The starting design is a 68-residue helical minibinder, modelled with its first two helices lying against the helices of a DUF2564 family protein from Alicyclobacillus.

Target sequence: MPDEPTSMQAQSNLGEAQDSVHKARRAVHQALSNTTETAVLQAENALLKAQNAVSAIADRRMQPAVEEIRNELASVQDQFNQVRFQRPTNG

Starting design: SDLSPADLERARDAYRYMNRQYEAARGASPEVREIGASSWRSIIKNFEGNPQIARALETRLERFLAEN

Modelled complex:
Amino acid sequence: MPDEPTSMQAQSNLGEAQDSVHKARRAVHQALSNTTETAVLQAENALLKAQNAVSAIADRRMQPAVEEIRNELASVQDQFNQVRFQRPTNG
Amino acid sequence: SDLSPADLERARDAYRYMNRQYEAARGASPEVREIGASSWRSIIKNFEGNPQIARALETRLERFLAEN
Repeated sequence: MPDEPTSMQAQSNLGEAQDSVHKARRAVHQALSNTTETAVLQAENALLKAQNAVSAIADRRMQPAVEEIRNELASVQDQFNQVRFQRPTNG
Repeated sequence: SDLSPADLERARDAYRYMNRQYEAARGASPEVREIGASSWRSIIKNFEGNPQIARALETRLERFLAEN
């Protein structure tokens, strides 16, 4: 039988979301510094994992840390979208 | 054609990424879907000079929001 969720699983979801967003930020910054197909793919995958991890957080309204994670994810998404999809302004 | 090959490739890339984000957010709460929608609006903004593409991507976003 599968185990019931514990307080450790709830804490793990927040920690996993923080770790995932941090990893996505680093991957996006690497893609910004050295834009290769591999770096862009790694950043894309990291962002999708971060979105999934943030979606797993049960407490939607009451934690400043959750709001901060959502804001950071949105910021990293915006940076990636500019690199990935914007036409070069100098080109 | 109305669009350069590079513009079409960018659009195809954007559409594929938006679809992957859609699948990643399937069944998510309204707050998480709003993060995804904000990302899609950010992506669409990069195509403001290509109304055909922007409209197609906006239609995809509208369908995502209506389905959830």

On the binder's first helix, Tyr17 rests among target Glu44, Leu48, Phe80 and Phe85, while Arg20 and Asp13 form salt bridges with target Glu44 and Arg84, respectively. The second helix runs from binder Val32, against target Ser55, to binder Ile43 and Asn46, against target Phe85. All structures and binding outcomes described here are computational estimates, and none has been measured. Each mutant is compared with its parent, the best design so far, and mutations always refer to the binder.

The mutant p.Gln21Glu + p.Ser29Ala + p.Ile43Ala + p.Phe47Met is predicted to bind far more weakly than the starting design. In the parent, Gln21 hydrogen-bonds to target Gln77, and Ile43 lies against target Asn81 and Phe85. The mutant cannot be placed reliably. Alanine at 43 would offer the target's aromatic ring less hydrophobic surface, but no single mutation can be blamed.

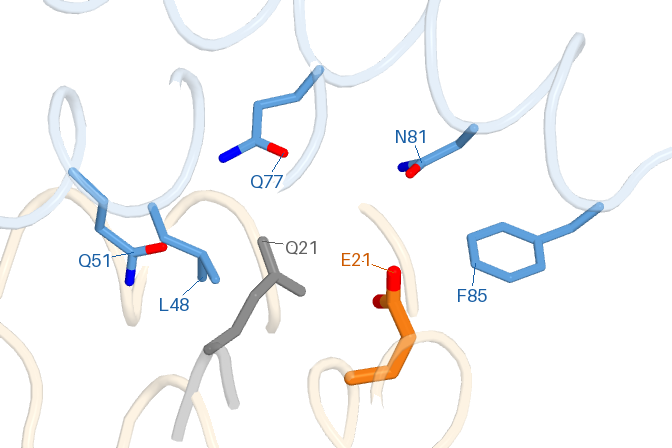
The mutation p.Gln21Glu, laid onto the parent's pose near target Leu48 and Gln77, with the old side chain gray, the new one orange and target residues blue. These views use one predicted model apiece and draw its polar contacts as dashes; the description keeps to bonds found in a majority of the models.

On its own, p.Arg20Val is expected to hurt binding severely. The parent's arginine pairs with target Glu44, hydrogen-bonds to target Asn45 and lies along target Leu48. Valine is short, uncharged and incapable of side-chain hydrogen bonds, so the loss of those polar links is the likely cause, although the mutant's own pose is uncertain.

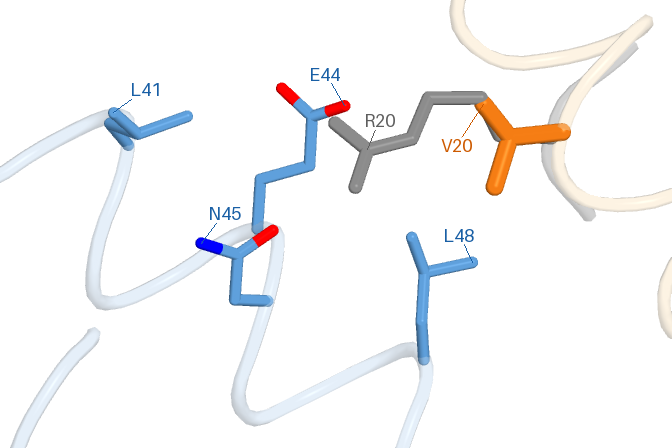
The mutation p.Arg20Val, superimposed on the parent's pose beside target Glu44, Asn45 and Leu48.

The combination p.Arg20Trp + p.Ala25Val + p.Glu31Tyr is predicted to impair binding. The parent's Ala25 and Glu31 touch target Gln51 and Arg70, respectively, and where their replacements sit is unresolved. Tryptophan supplies bulk at 20 but no positive charge for target Glu44, which may account for part of the loss.

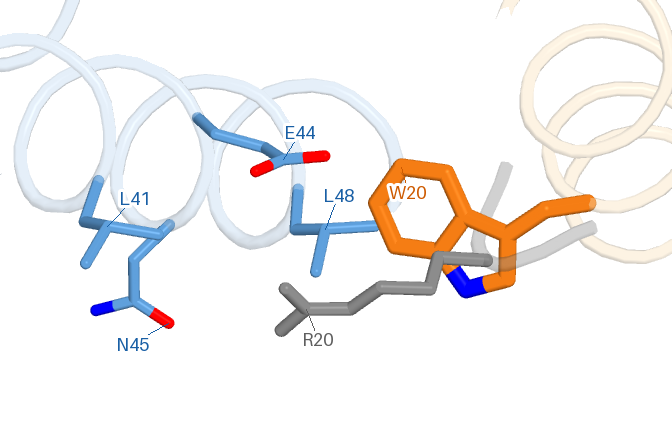
A close view of p.Arg20Trp with target Leu41, Glu44, Asn45 and Leu48.

With p.Ala14Phe + p.Arg20His + p.Ala24Tyr, the design is expected to be a much weaker binder. No dependable pose emerges. Histidine, shorter than arginine and mostly neutral, is unlikely to preserve the salt bridge to target Glu44. The new aromatic rings could also crowd the first helix, where Ala14 already meets target Phe85 and Ala24 grazes target Leu48 and Asn52.

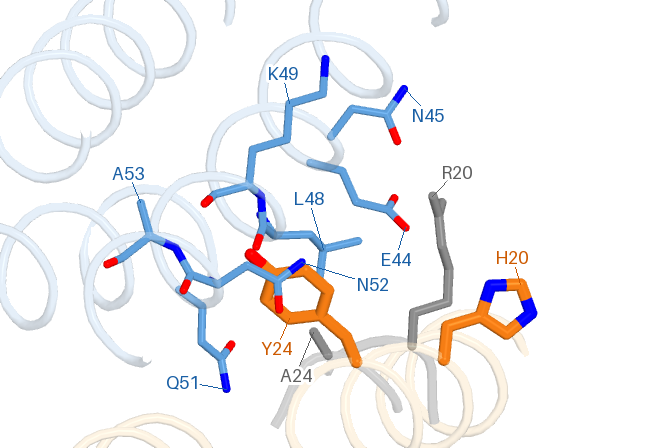
The mutations p.Ala24Tyr + p.Arg20His, overlaid on the parent's pose near target Glu44, Leu48 and Asn52.

The set p.Asp7Glu + p.Ala14Ser + p.Arg20His + p.Asn46Ile is predicted to be very harmful. It again removes the binder's Arg20, and it alters Ala14 and Asn46, both neighbours of target Phe85. The result fits a need for the arginine, but with the complex poorly defined, the other mutations may contribute too.

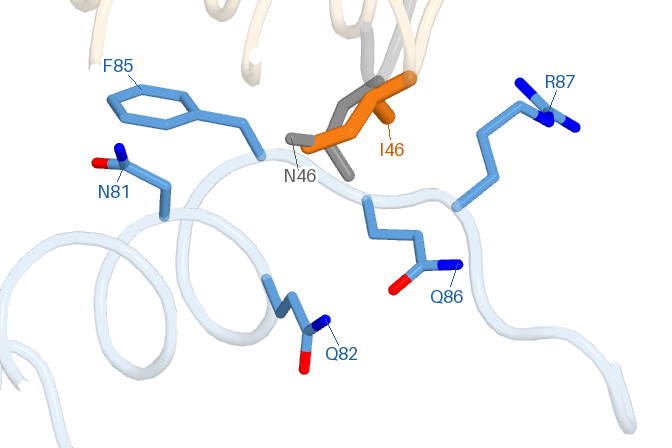
The mutation p.Asn46Ile, placed on the parent's pose beside target Phe85 and Gln86.

The single mutation p.Ser29Pro is predicted to improve binding, and this mutant becomes the parent. The residue sits in the loop before the second helix, where serine skims target Arg60 and proline only brushes target Ser55. Elsewhere, binder Arg10 gains contact with target Pro88 and binder Ala24 a backbone hydrogen bond to target Asn52, while binder Asn46 leaves target Gln86. Proline's own contacts explain little; it may act by stiffening the loop.

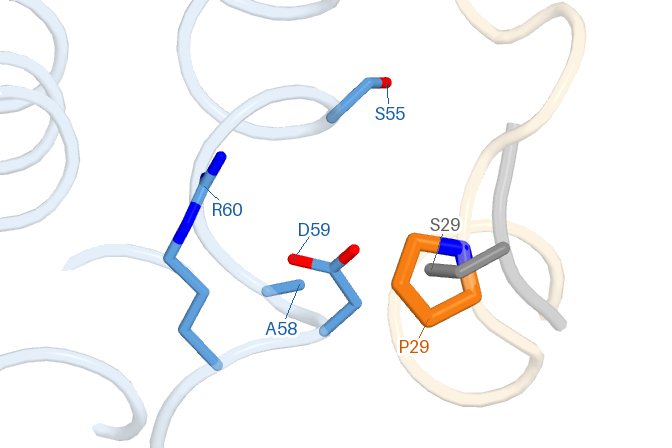
A close view of p.Ser29Pro with target Ser55, Ala58, Asp59 and Arg60.

Adding p.Ser38Arg + p.Ser39Asn + p.Gly49Glu gives a mutant predicted to bind much more tightly, and all three mutations are carried forward. Binder positions 38 and 49 previously lack a steady partner. Now Arg38, on the second helix, lies against target Ala74 and forms a salt bridge with target Asp78, while Glu49, in the following loop, meets target Arg87. Binder Asn39, like the serine, touches target Gln77 and hydrogen-bonds to target Asn81.

Nearby, binder Ser42 gains a hydrogen bond to target Asn81 and binder Phe47 closes on target Phe85, although binder Ala24 and Ala25 lose contacts. Longer side chains reaching opposite charges plausibly explain the gain, but the credit cannot be divided.

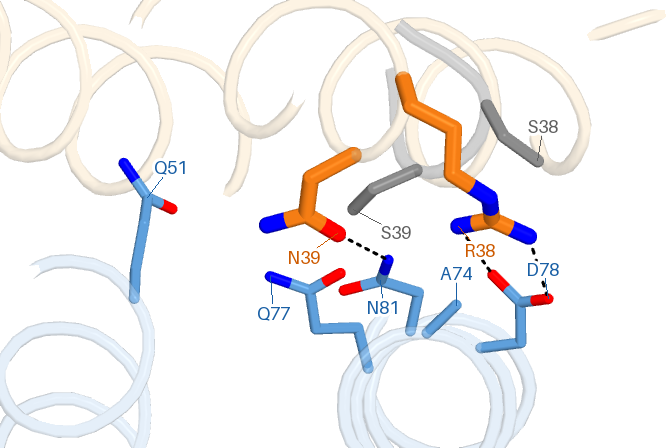
The mutations p.Ser39Asn + p.Ser38Arg with target Ala74, Gln77, Asp78 and Asn81.

Against this new parent, p.Ala24Gln + p.Glu34Phe + p.Ile35Leu is expected to hurt binding greatly. The parent's Glu34 forms a salt bridge with target Arg70, and its Ile35 rests on target Gln51 and Arg70. Phenylalanine cannot keep the charge pair, and leucine changes the packing shape. Either could matter, but the mutant's placement is too uncertain to tell.

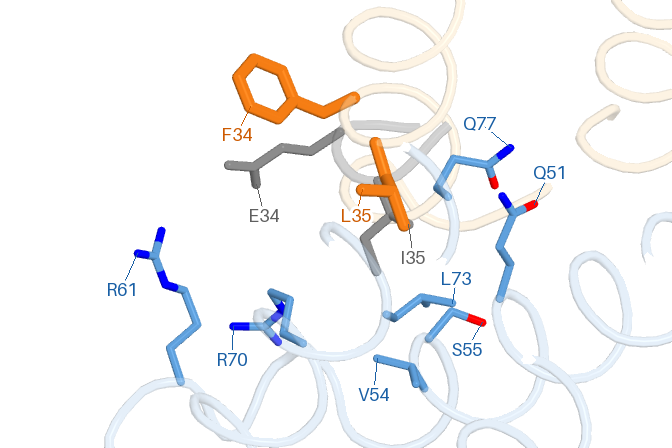
The mutations p.Ile35Leu + p.Glu34Phe with target Gln51, Arg70 and Leu73.

A far weaker binder is expected from p.Arg10Glu + p.Tyr17Glu + p.Glu31Gln. In the parent, Arg10 hydrogen-bonds to the backbone of target Phe85, and Tyr17 fills a largely hydrophobic patch. There is no trustworthy model of the new complex, but glutamate at 17 would put a negative charge among nonpolar groups and beside target Glu44, probably a poor match.

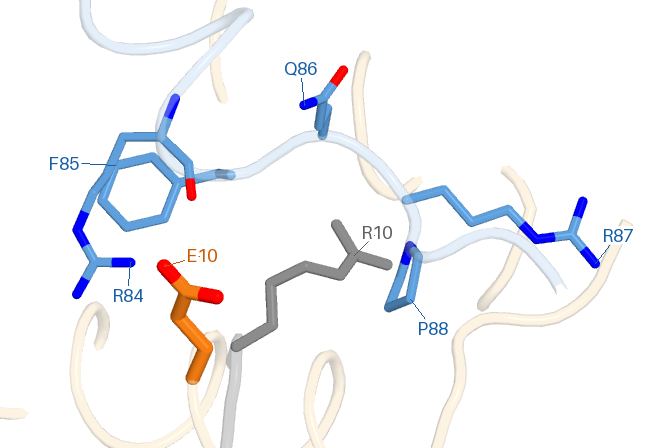
The mutation p.Arg10Glu, laid onto the parent's pose near target Phe85, Gln86, Arg87 and Pro88.

Taken alone, p.Arg10Phe is predicted to impair binding sharply. Phenylalanine rests against target Phe85, but it loses the arginine's hydrogen bond to that residue's backbone and its reach along the target loop from Gln86 to Pro88. Binder Ser42 also loses its bond to target Asn81. New packing by binder Ala24, Ala25 and Ala28 apparently does not compensate, suggesting that position 10 needs a long hydrogen-bond donor.

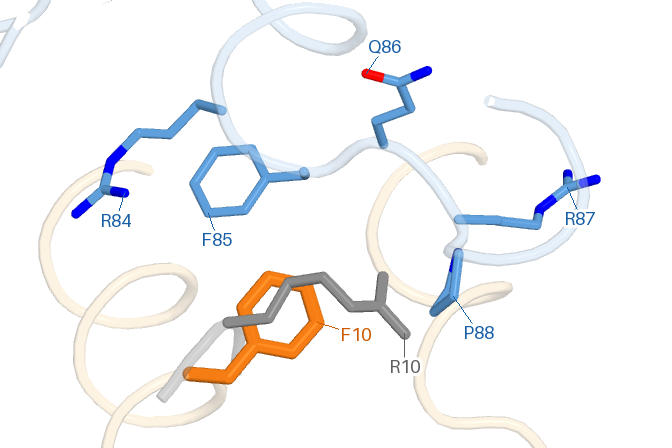
A close view of p.Arg10Phe with target residues Arg84 through Pro88.

The mutant p.Glu31Ile + p.Arg38Gln + p.Phe47Ile is predicted to bind much more weakly. The parent's Glu31 touches target Ala58, its Arg38 pairs with target Asp78, and its Phe47 meets target Phe85. Giving up the charge at 38 and the ring at 47 are both plausible costs, though no reliable pose shows what replaces them.

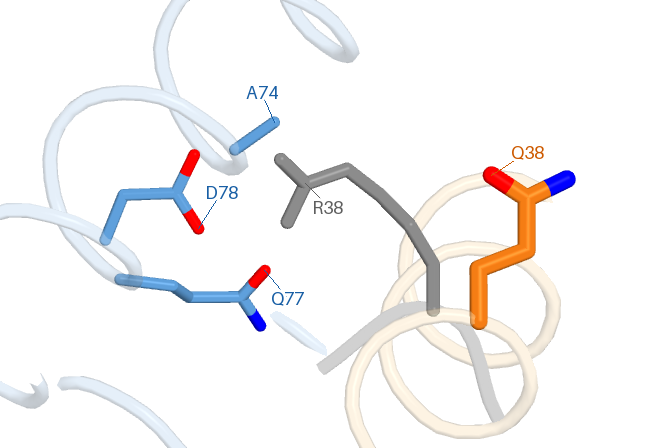
The mutation p.Arg38Gln, superimposed on the parent's pose beside target Ala74, Gln77 and Asp78.

The mutation p.Asn50Glu is predicted to be harmless, leaving binding about the same, so the parent stays. In the binder's loop, asparagine has no steady partner, whereas glutamate forms a salt bridge with target Arg87. Binder Asp7 pairs with that arginine too, but binder Arg10 now sits near its like charge, and binder Ile35 loses target Arg70. These changes may cancel, and exposed salt bridges often add little because water competes for the charges.

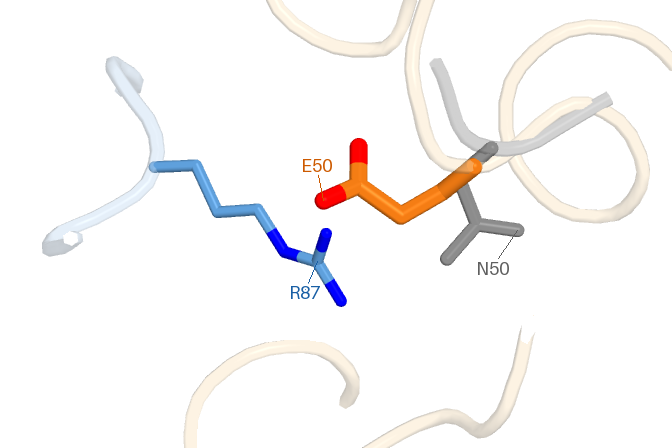
A close view of p.Asn50Glu with target Arg87.

Together, p.Arg16Gln + p.Gln21Met + p.Gly36His + p.Asn46Gln are expected to hurt binding. Binder Met21 adds contact with target Gln51, and binder Gln46 spreads across target Asn81, Gln82 and Phe85. However, binder position 16 loses a salt bridge to target Glu44, along with a repulsive approach to target Arg84, and binder Arg20 loses its hold on target Asn45 and Leu48. The first helix may give up more than the added packing returns.

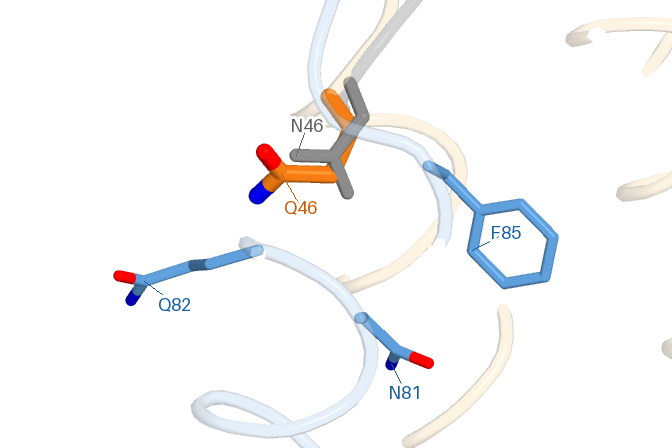
The mutation p.Asn46Gln with target Asn81, Gln82 and Phe85.

The combination p.Arg10Gln + p.Glu31Pro + p.Arg38Glu + p.Ile43Leu is predicted to be strongly harmful. Its binding geometry is unresolved, so the parent offers the only clues. Glutamate at 38 would face target Asp78 with a like charge, and glutamine at 10 may fall short of the target backbone that arginine reaches.

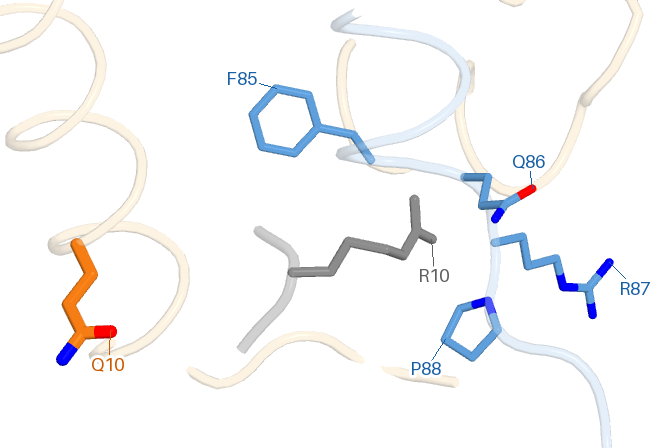
The mutation p.Arg10Gln, overlaid on the parent's pose near target residues Phe85 through Pro88.

With p.Glu31Phe + p.Val32Tyr + p.Ile35Tyr + p.Ser42His, the design is expected to be a far weaker binder. The parent's second helix sets Val32 against target Ser55 and Ile35 against target Gln51 and Arg70, while its Ser42 hydrogen-bonds to target Asp78 and Asn81. Bulky rings may not fit this close-lying face, although the mutant yields no clear pose to confirm crowding.

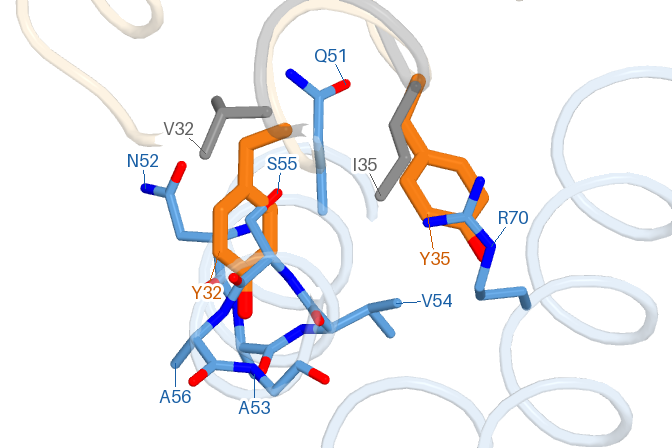
The mutations p.Ile35Tyr + p.Val32Tyr, placed on the parent's pose near target Gln51, Ser55 and Arg70.

The set p.Arg20Ile + p.Glu34Asp + p.Asn39Glu + p.Ile43Val is predicted to impair binding severely. Like valine, isoleucine at 20 cannot reproduce the polar links to target Glu44 and Asn45. The binder's side chains facing target Arg70 and Phe85 also shorten, and an acid replaces the amide bonded to target Asn81. The resulting arrangement is uncertain, and these effects cannot be separated.

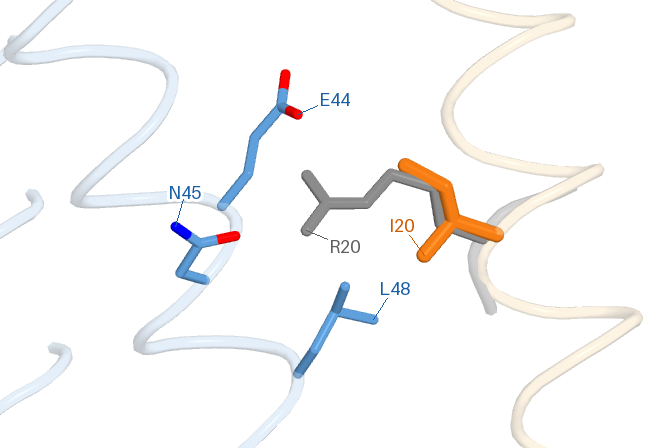
The mutation p.Arg20Ile, laid onto the parent's pose beside target Glu44, Asn45 and Leu48.

The mutant p.Tyr17Met + p.Tyr22Ala + p.Arg38Lys + p.Thr59Arg is predicted to bind far more weakly. Binder Met17 retains target Glu44, Phe80 and Phe85 but loses target Leu48. Binder Lys38, despite its positive charge, no longer holds target Ala74 or Asp78, suggesting that arginine's reach and shape matter. Binder positions 22 and 59 make no steady target contact before or after, so any effect of theirs is presumably indirect.

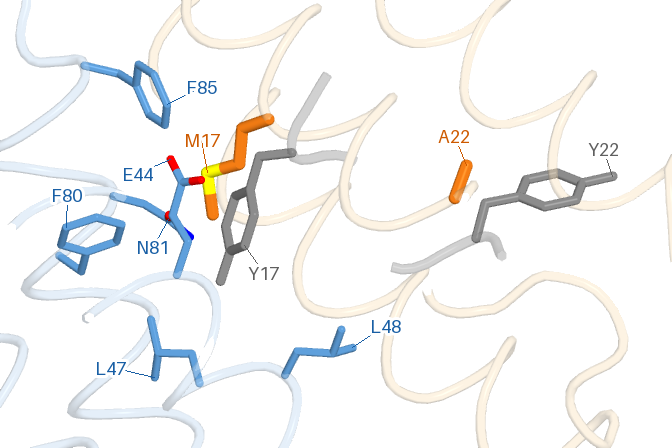
The mutations p.Tyr17Met + p.Tyr22Ala with target Glu44, Leu48, Phe80 and Phe85.

Introducing p.Glu34Asp + p.Ile43Pro + p.Glu49Arg is expected to hurt binding badly. The mutant has no well-defined placement. Proline at 43 probably distorts the second helix where isoleucine meets target Asn81 and Phe85, and arginine at 49 would bring a positive charge toward target Arg87.

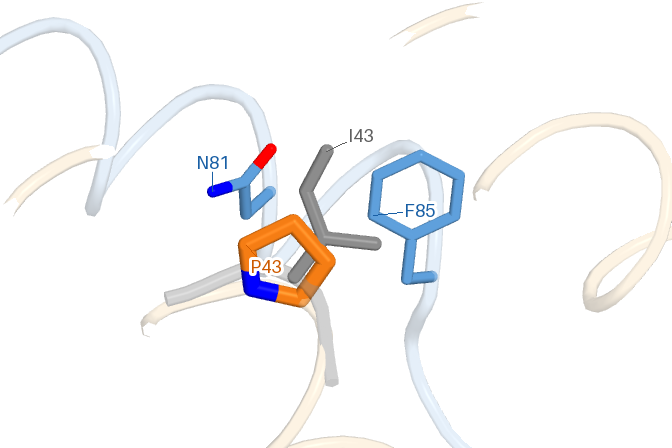
A close view of p.Ile43Pro with target Asn81 and Phe85.

The combination p.Gly36Val + p.Asn46His + p.Asn50Glu + p.Gln52Glu is predicted to improve binding and is kept. Binder His46 touches target Asn81 and Gln82 as well as Phe85, and binder Glu50 and Asp7 form salt bridges with target Arg87. Binder Val36, like glycine, only grazes target Gln51, and binder position 52 has no steady partner. Some packing is lost, including binder Arg10 on target Pro88.

The contacts do not single out a cause. By itself p.Asn50Glu is predicted to be neutral, and glutamine at 46 reaches the same target residues in a mutant expected to bind more weakly.

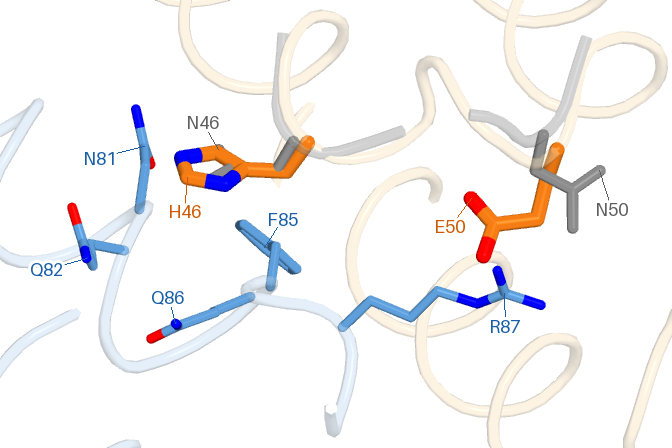
The mutations p.Asn46His + p.Asn50Glu with target Asn81, Gln82, Phe85 and Arg87.

This mutant is the best design overall. It carries p.Ser29Pro + p.Gly36Val + p.Ser38Arg + p.Ser39Asn + p.Asn46His + p.Gly49Glu + p.Asn50Glu + p.Gln52Glu, has a confidently modelled interface, and is predicted to bind far more tightly than the starting design.

Final design: SDLSPADLERARDAYRYMNRQYEAARGAPPEVREIVARNWRSIIKHFEEEPEIARALETRLERFLAEN

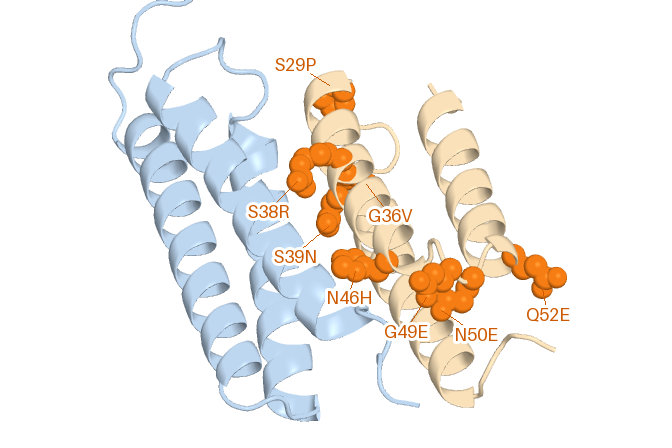
The whole final complex, with the target pale blue, the binder pale orange and side chains that differ from the start as orange spheres.

For this target, the predictions favor a binder that surrounds target Phe85 with close packing and flanks it with long, charged side chains. The clearest evidence, from single mutations, supports arginine at binder position 10, bonding to the backbone of target Phe85, and at 20, engaging target Glu44 and Asn45, along with proline in the loop at 29. The packing comes from the binder's small Ala14, aromatic Tyr17 and Phe47, branched Ile43 and His46.

On the less direct evidence of combined mutations, the predictions favor binder Arg38 opposite target Asp78, compact hydrogen-bonding residues at 39 and 42 facing target Asn81, and an acidic loop near target Arg87, although an extra salt bridge there is not sufficient for a gain. They disfavor hydrophobic replacements for binder Arg10 or Arg20. They also disfavor combinations that reverse the charge at binder position 38 or 49, remove the ring at 17, or introduce several bulky rings or a proline into the second helix.